# Editing an antibody Fv against the putative HNH nuclease YajD

A tyrosine, able both to pack and to hydrogen-bond, sits on a helix near the N terminus of the target, the putative HNH nuclease YajD from Bacillota. This helix and nearby loops form the site considered here.

Target sequence: MNKKLYNYIITGDVDKFYNDRIWRKKRRYIIERDNKECQKCKRKGGYSKATCVHHKKHLKEYPLLALDDDNLESLCDTCHNEEHPEKLIKNTKEKFTTEERWE

Starting antibody Fv: VH: EVQLQQSGTVLARPGTSVKMSCKASGYDIKLPAMHWVKQRPGQGLEWIGSIVIKIDLINYKQKFKGKAKLTAVTSASTAYMEVNSLTNEDSAVYYCTRDYLIGSFKYWGQGTLVTVSA VL: DIQMTQTTSSLSASLGDRVTIGCRASQDIKKNLNWYQQKPDGAVRLLIYYADKLLSGVPSRFSGSGSGTHFSLTISNLEQEDIGTYFCHQSRSVLTTFGSGTKLEIK

The predicted pose of the binder on its target:
């Protein structure tokens, strides 16, 4: 993890982090490691095509785990939205904003 | 549960040094930055510097370069700050605090009171 | 270094009042502005981060606004527990800085 990427995250310039060549290479590696399959669906015995790479420990709170293979897993849009419930339209009471605070 | 426990009150003479501690629990001290903040009696909060152990990144406010020294012992989950050449201007409460989101500080130690008197 | 200015050093207000505390940065800090409350006993509590994001567990009567160089913290329906000193804090630079503070007293 280099100091440049660390600083992007700590200042909230996350678009610069996600556009950096180092992240793009890591993203490709993780998707291939995960056989292009959503890992959360796989754990439930199902299948969905992976569309993103998710930080298990959130990027903004744990910037030094941003490129850690064990902190990264491929998800489909549905499972990714479950990890960020604050982005979903209401009808869900007692939601915490933890996921939005980390992104 | 994240907790920061600081060392006790220090009574010091001018010209000496003080080394204070901040023991972290509930998280890996190597990962988030630890920050130190000074507050003189009746005054505001003044940032001193930060240490990010895993990438060996240490930053100081200019006035504290050479005055404060930030270190840590990972096996003891403890960060330290040493302030040298003490004067009356160094009499203050010193806080340790941890990075949370986008450089905000959610977790604070209880403070260490340092009193410098002749 | 980025200077943070809180022009009002102290405020006195009544229970139930709406109070607004201002903060100005010496240069553009986008939304990298945080608000803290320090209680009379010295305890410091994060209220708002990234200009307008309310920390979980902080009462909804606290709100933040602003971007660039002008920011404000608003407390609606002032309560006795809101006594303390309020600091703004920029985290745009690695060399982070606090405002001088605004002491809030209740009549």
């Amino acid at each position: 993890m280099n100091k440049k990427l660390y600083n992007y995250i700590i200042t909230g310039d996350v678009d610069k982090f996600y556009n950096d060549r180092i992240w793009r290479k890591k993203r490709r590696y993780i998707i291939e490691r995960d056989n292009k399959e959503c890992q959360k669906c796989k754990r439930k015995g199902g299948y969905s095509k992976a569309t993103c790479v998710h930080h298990k420990k959130h990027l903004k709170e744990y910037p030094l785990l941003a490129l850690d293979d064990d902190n990264l897993e491929s998800l489909c849009d549905t499972c990714h939205n479950e990890e960020h419930p604050e982005k979903l339209i209401k009808n869900t009471k007692e939601k915490f904003t933890t996921e939005e605070r980390w992104e | 549960e994240v907790q920061l426990q600081q060392s006790g009150t220090v009574l010091a003479r001018p010209g000496t040094s003080v080394k204070m501690s901040c023991k972290a629990s509930g998280y890996d001290i190597k990962l988030p930055a630890m920050h130190w903040v000074k507050q003189r009696p009746g005054q505001g909060l003044e940032w001193i510097g930060s240490i990010v152990i895993k990438i060996d990144l240490i930053n100081y406010k200019q006035k504290f370069k050479g005055k404060a020294k930030l270190t840590a012992v990972t096996s003891a989950s403890t960060a330290y700050m040493e302030v040298n050449s003490l004067t009356n201007e160094d009499s203050a409460v010193y806080y340790c605090t941890r990075d949370y989101l986008i450089g905000s500080f959610k977790y604070w130690g209880q403070g260490t009171l340092v009193t410098v008197s002749a | 270094d980025i200077q943070m200015t809180q022009t009002t050093s102290s405020l006195s207000a009544s229970l139930g009042d709406r109070v607004t505390i201002g903060c100005r940065a010496s240069q553009d800090i986008k939304k990298n502005l945080n608000w803290y409350q320090q209680k009379p006993d010295g305890a410091v509590r994060l209220l708002i981060y990234y200009a307008d994001k309310l920390l979980s567990g902080v009462p909804s009567r606290f709100s933040g606004s602003g971007s660039g160089t002008h920011f404000s913290l608003t407390i609606s329906n002032l309560e006795q527990e809101d006594i303390g000193t309020y600091f703004c804090h920029q985290s745009r630079s690695v060399l982070t800085t606090f405002g001088s503070g605004t002491k809030l007293e209740i009549k």

All structures and outcomes are computed from predicted interfaces rather than measured. Binder residues are labelled heavy or light, with sequential numbering along each chain. Each mutant is made from, and compared with, the best design so far, called the parent sequence.

## 1. Light L55M

Light L55, in CDR-L2, has no assignable contacts because the starting Fv cannot be placed reliably. With methionine, the binder is predicted to perform like the parent sequence. Placement remains uncertain, and the edit is dropped.

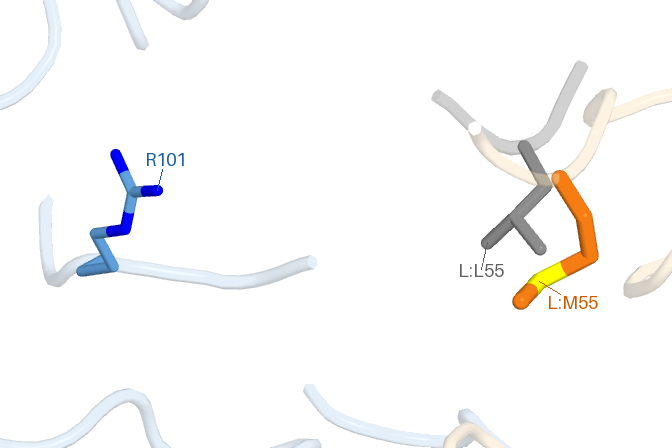
Light L55M near target R101, with the old side chain gray, the new one orange and target residues blue. The close-ups each come from a single predicted structure, whose polar contacts are dashed; a bond that most other predictions lack is treated as absent in the text.

## 2. Heavy A33G

This edit removes a methyl group from CDR-H1, whose contacts are still undefined. The mutant is a stronger predicted hit and becomes the parent sequence. The Fv now adopts a definite position, with heavy G33 grazing target Y6. Glycine may leave room for the tyrosine ring.

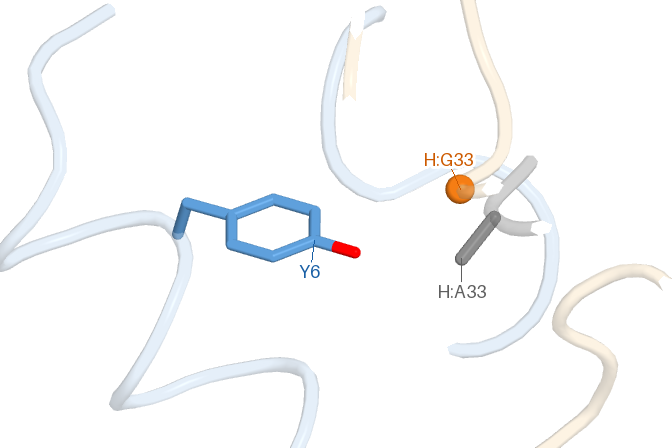
Heavy A33G beside target Y6.

## 3. Heavy P32F

Heavy P32, in CDR-H1, makes no consistent target contact. With phenylalanine, predicted affinity rises far above that of the parent sequence, and the edit is kept. The ring rests against target Y62, and heavy K54 gains a hydrogen bond to the target L64 backbone, although heavy D99 leaves target I10. The added aromatic packing plausibly drives the gain.

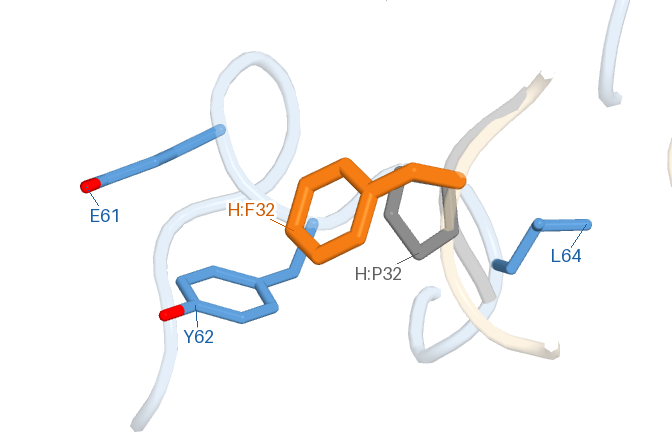
Heavy P32F with target E61, Y62 and L64.

## 4. Heavy D99G

Heavy D99, in CDR-H3, hydrogen-bonds to target Y6. With glycine here, the target is expected to find the binder a far looser partner, so the edit is rejected. The complex is no longer modelled reliably, perhaps because glycine removes the bond and loosens the loop.

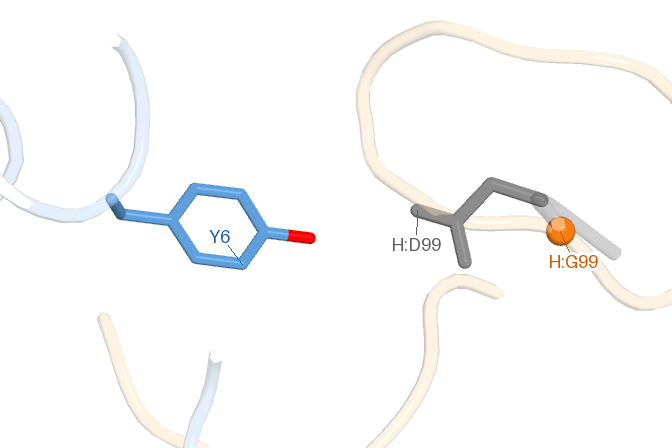
Heavy D99G beside target Y6.

## 5. Heavy L31F and heavy F32I

In CDR-H1, heavy L31 lies against target L65, and heavy F32 against target Y62. In short, the two edits predict worse binding, and neither is kept. Both new side chains retain those partners and heavy D99 regains target I10, but heavy K54 loses its bond to the target L64 backbone. That loss or a poorer fit may be responsible; the edits' effects cannot be separated.

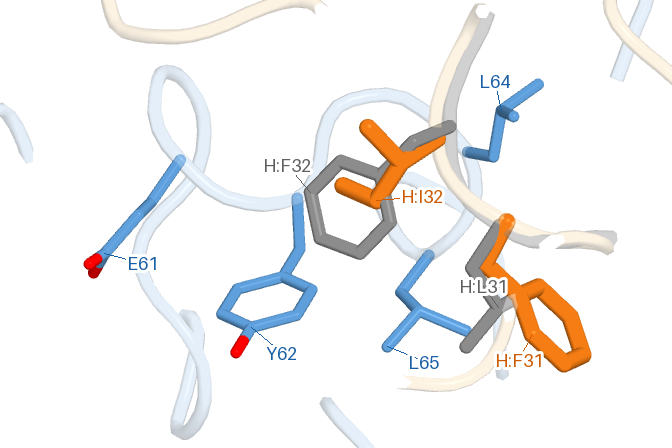
Heavy L31F and F32I with target E61, Y62, L64 and L65.

## 6. Heavy L57V

Heavy L57, in CDR-H2, contacts target K3 and Y6. With valine, the computed interface is about as good as that of the parent sequence, which stands. Heavy V57 reaches only target K3, and heavy I55 loses its own contact with that lysine, suggesting that the lost packing contributes little.

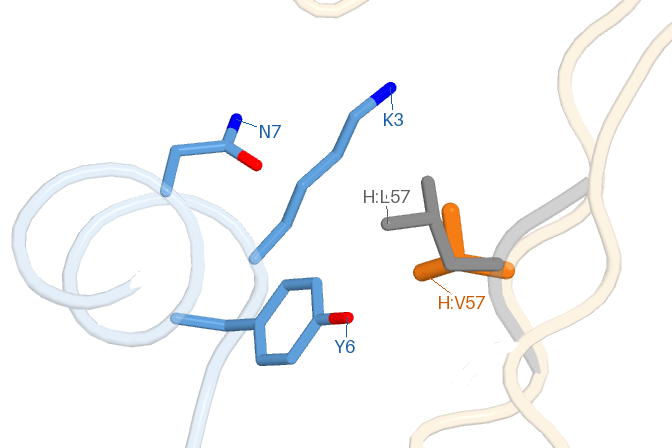
Heavy L57V with target K3, Y6 and N7.

## 7. Light N32D

Light N32, in CDR-L1, hydrogen-bonds to the target T11 backbone. With aspartate, the binder is predicted to underperform the parent sequence by a wide margin, and the edit is discarded. Light D32 only brushes target T11. Aspartate lacks the amide's hydrogen-bond donor, which probably matters here, and target D13 may also repel its charge.

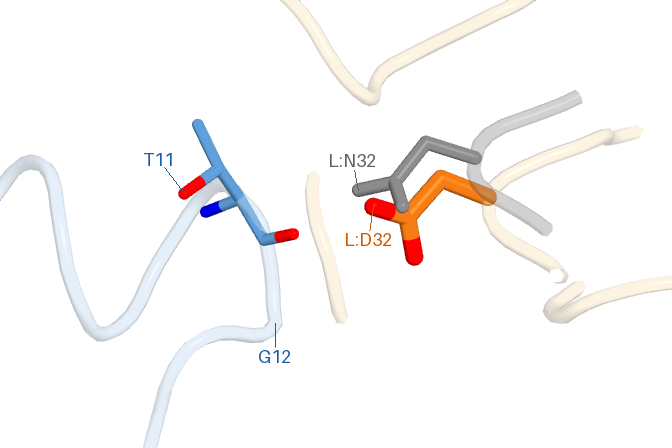
Light N32D with target T11 and G12.

## 8. Heavy L57R and heavy L101H

Heavy L57 covers target K3 and Y6, while heavy L101, in CDR-H3, meets target K60 and E61. The double mutant is a weaker predicted hit than the parent sequence and is set aside. Arginine retains only target Y6, and histidine only target E61. Both lose a lysine contact, possibly through charge repulsion in arginine's case, but neither edit can be blamed alone.

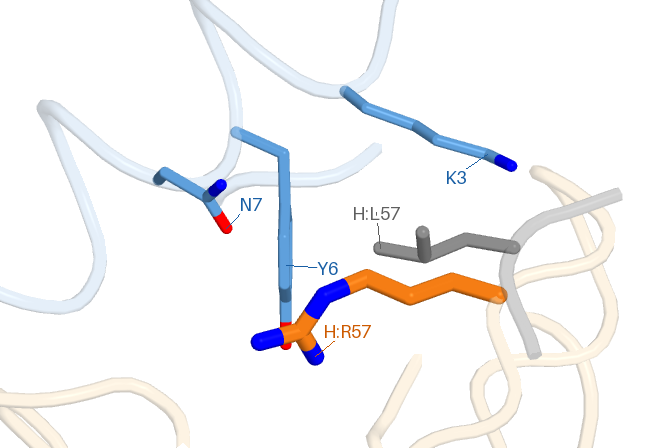
Heavy L57R with target K3, Y6 and N7.

## 9. Heavy V52W

Heavy V52, in CDR-H2, nestles against target Y6 and L64. With tryptophan, predicted affinity sinks far below that of the parent sequence, so valine stays. The indole keeps both partners, reaches target I10 and hydrogen-bonds to target Y6. However, heavy D99 loses its bond to that tyrosine, heavy I55 leaves target K3, and heavy K54 trades its target L64 backbone bond for a salt bridge with target D68. The bulky ring appears to disrupt more than it adds.

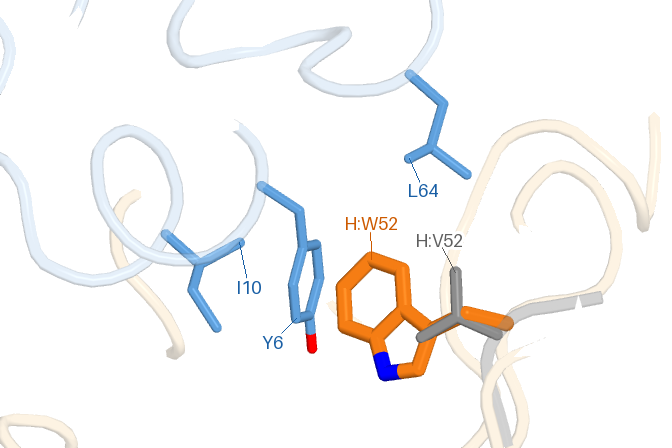
Heavy V52W with target Y6, I10 and L64.

## 10. Heavy L31I and light R92N

Heavy L31 touches target L65; light R92, in CDR-L3, forms a salt bridge with target D13 near the like-charged target K16. With both edits, the binder is expected to be a looser partner, and neither is retained.

Heavy I31 still meets target L65, but light N92 merely skims target T11, which heavy I102 no longer contacts. New salt bridges join heavy K54 to target D68 and light K30 to target D13, and the heavy D56 backbone bonds to target K3. These may not repay the loss of the arginine's bridge, although the isoleucine could also contribute.

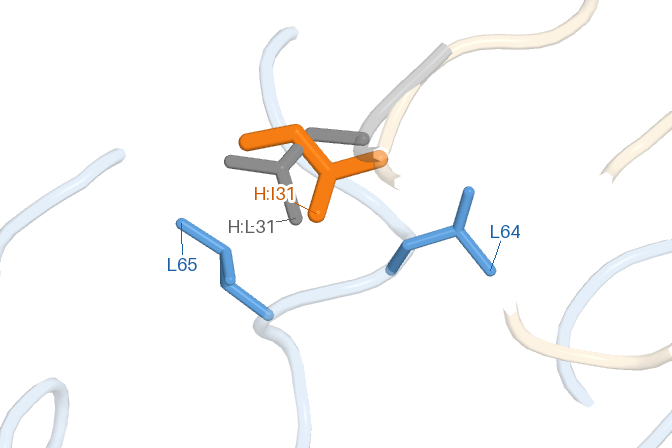
Heavy L31I with target L64 and L65.

## 11. Heavy I102V

Heavy I102, in CDR-H3, leans on target T11 and K60. The prediction for valine, in brief, is little change in binding, and the parent sequence stands. The shorter side chain only grazes target I10 and G12, so isoleucine's packing seems dispensable in this background.

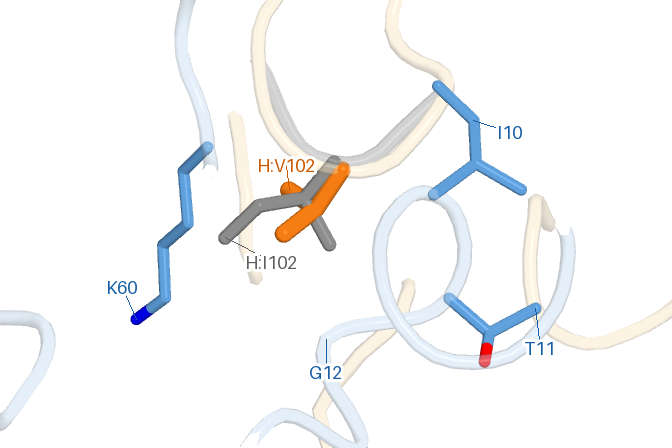
Heavy I102V with target I10, T11, G12 and K60.

## 12. Heavy D99N and heavy L101Y

Heavy D99 bonds to target Y6, and heavy L101 lies along target K60 and E61. With both edits, the computed interface is better, and the mutant becomes the parent sequence.

Asparagine preserves the bond, while the new tyrosine rests on target K60. Heavy I102 gains packing against target G12 and a backbone-to-backbone hydrogen bond with target K60. The heavy D56 backbone bonds to target K3, and light R92 is no longer close to target K16. CDR-H3 may be seated more closely, but the credit belongs to the pair.

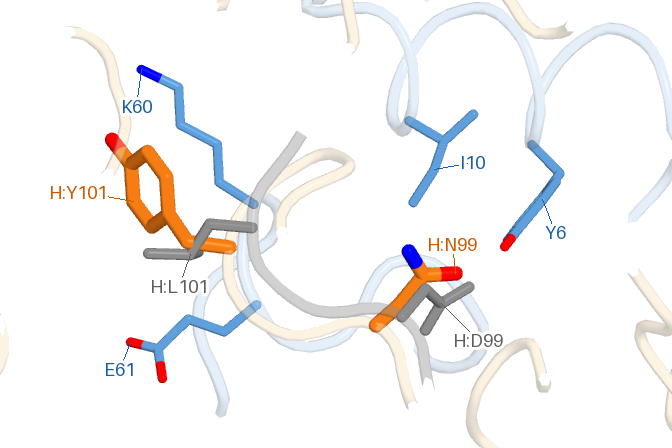
Heavy D99N and L101Y with target Y6, I10, K60 and E61.

## 13. Heavy G33L

Heavy G33 makes only glancing contact with target Y6. With leucine, the binder is predicted to fall far short of the parent sequence, so glycine stays. Leucine presses against target Y6 and I10, while heavy I55 loses target M1, K3 and L64. A side chain here probably props the surfaces apart, consistent with glycine's advantage over alanine.

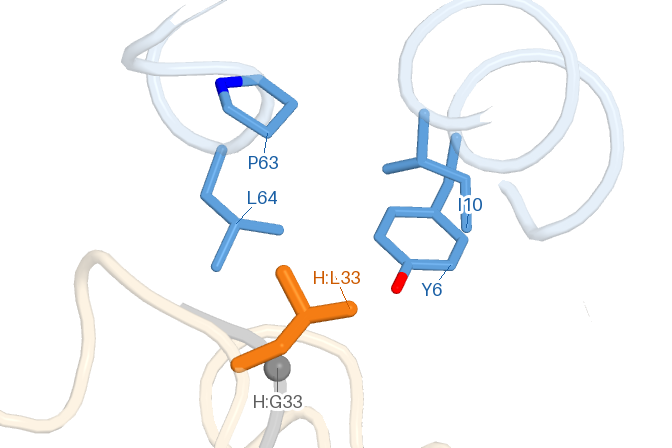
Heavy G33L with target Y6, I10, P63 and L64.

## 14. Heavy I55D and light R92N

Heavy I55, in CDR-H2, contacts target M1, K3, Y6 and L64; light R92 engages target D13 and the target T11 backbone. The double mutant is a far weaker predicted hit and is rejected. No dependable placement emerges. Putting a charge in a largely nonpolar patch and removing the arginine's bonds are both plausible causes.

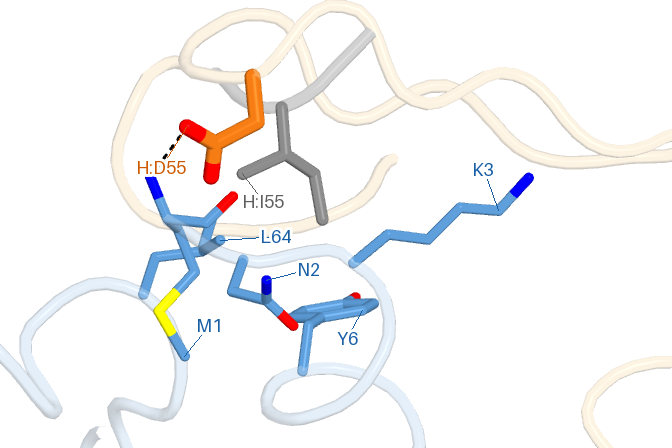
Heavy I55D with target M1, N2, K3, Y6 and L64.

## 15. Heavy D56T

Heavy D56, in CDR-H2, hydrogen-bonds through its backbone to target K3. With threonine, predicted affinity stays about level, and the parent sequence is retained. The bond persists, presumably because it does not depend on the side chain.

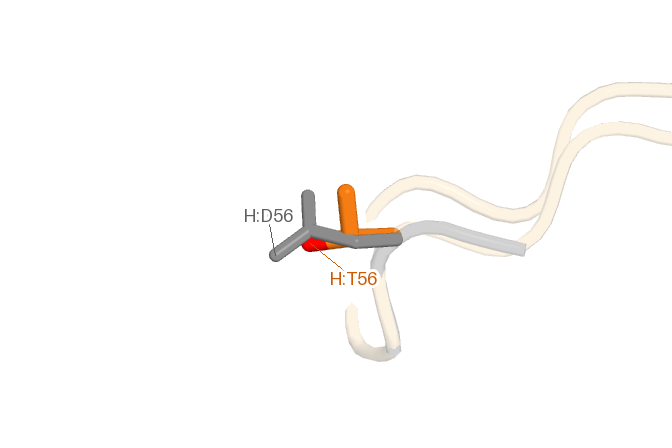
Heavy D56T, with no target residue near enough to draw.

## 16. Heavy L57V

This edit recurs in the updated parent sequence, where heavy L57 still touches target K3 and Y6. The target is expected to find the binder an essentially unchanged partner, and leucine stays. Valine again keeps only target K3, with which heavy I55 loses its packing and heavy D56 its bond. These contacts appear to be minor.

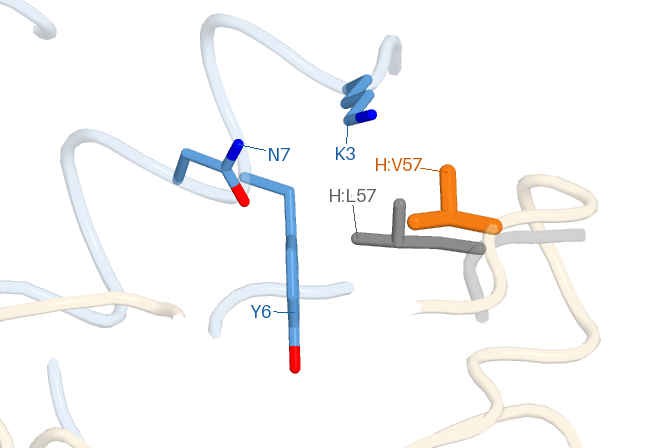
Heavy L57V with target K3, Y6 and N7.

## 17. Heavy I55V

Heavy I55 sits among target M1, K3, Y6 and L64. For valine, the prediction amounts to no real change, and the edit is not adopted. It exchanges target K3 for N2 and keeps the other partners, so a smaller branched, nonpolar side chain seems sufficient.

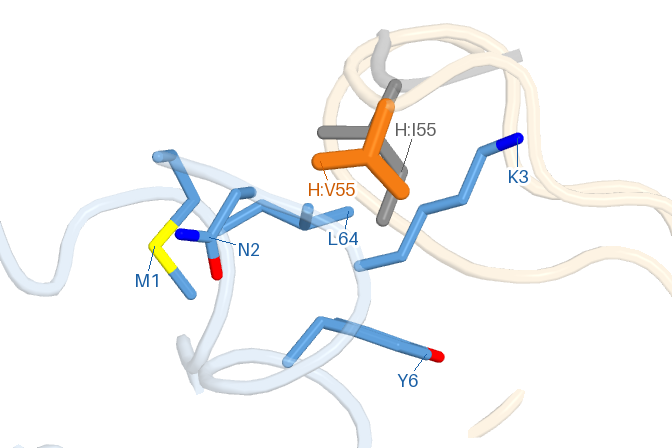
Heavy I55V with target M1, N2, K3, Y6 and L64.

## The final design and what the target wants

The best design is mutant 12, which carries heavy P32F, A33G, D99N and L101Y. Its interface is confidently modelled, and it is predicted to bind far better than the starting Fv.

Final sequence: VH: EVQLQQSGTVLARPGTSVKMSCKASGYDIKLFGMHWVKQRPGQGLEWIGSIVIKIDLINYKQKFKGKAKLTAVTSASTAYMEVNSLTNEDSAVYYCTRNYYIGSFKYWGQGTLVTVSA VL: DIQMTQTTSSLSASLGDRVTIGCRASQDIKKNLNWYQQKPDGAVRLLIYYADKLLSGVPSRFSGSGSGTHFSLTISNLEQEDIGTYFCHQSRSVLTTFGSGTKLEIK

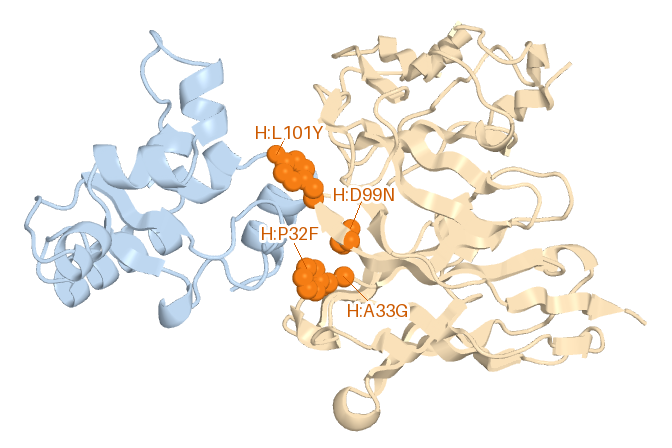
The final complex, with the target pale blue, the binder pale orange and side chains that differ from the start as orange spheres.

The predictions favor a binder that surrounds target Y6 without crowding it: glycine at heavy 33, a compact valine at heavy 52, a hydrogen-bonding side chain at heavy 99, and aliphatic residues at heavy 55 and 57, where valine also serves. Along the neighboring target loop, they favor phenylalanine at heavy 32 against target Y62, with heavy L31 retained against target L65. Heavy Y101 against target K60 is supported only together with heavy N99. The light chain is best kept polar, with an amide at light 32 for the target T11 backbone and, less certainly, arginine at light 92 for target D13. Heavy 56 tolerates threonine, and heavy 102 valine.

The predictions argue against bulk at heavy 33 or 52, glycine at heavy 99, and negative charge at light 32 and probably heavy 55. A larger side chain that gains contacts of its own can still lower predicted affinity when its neighbors lose theirs.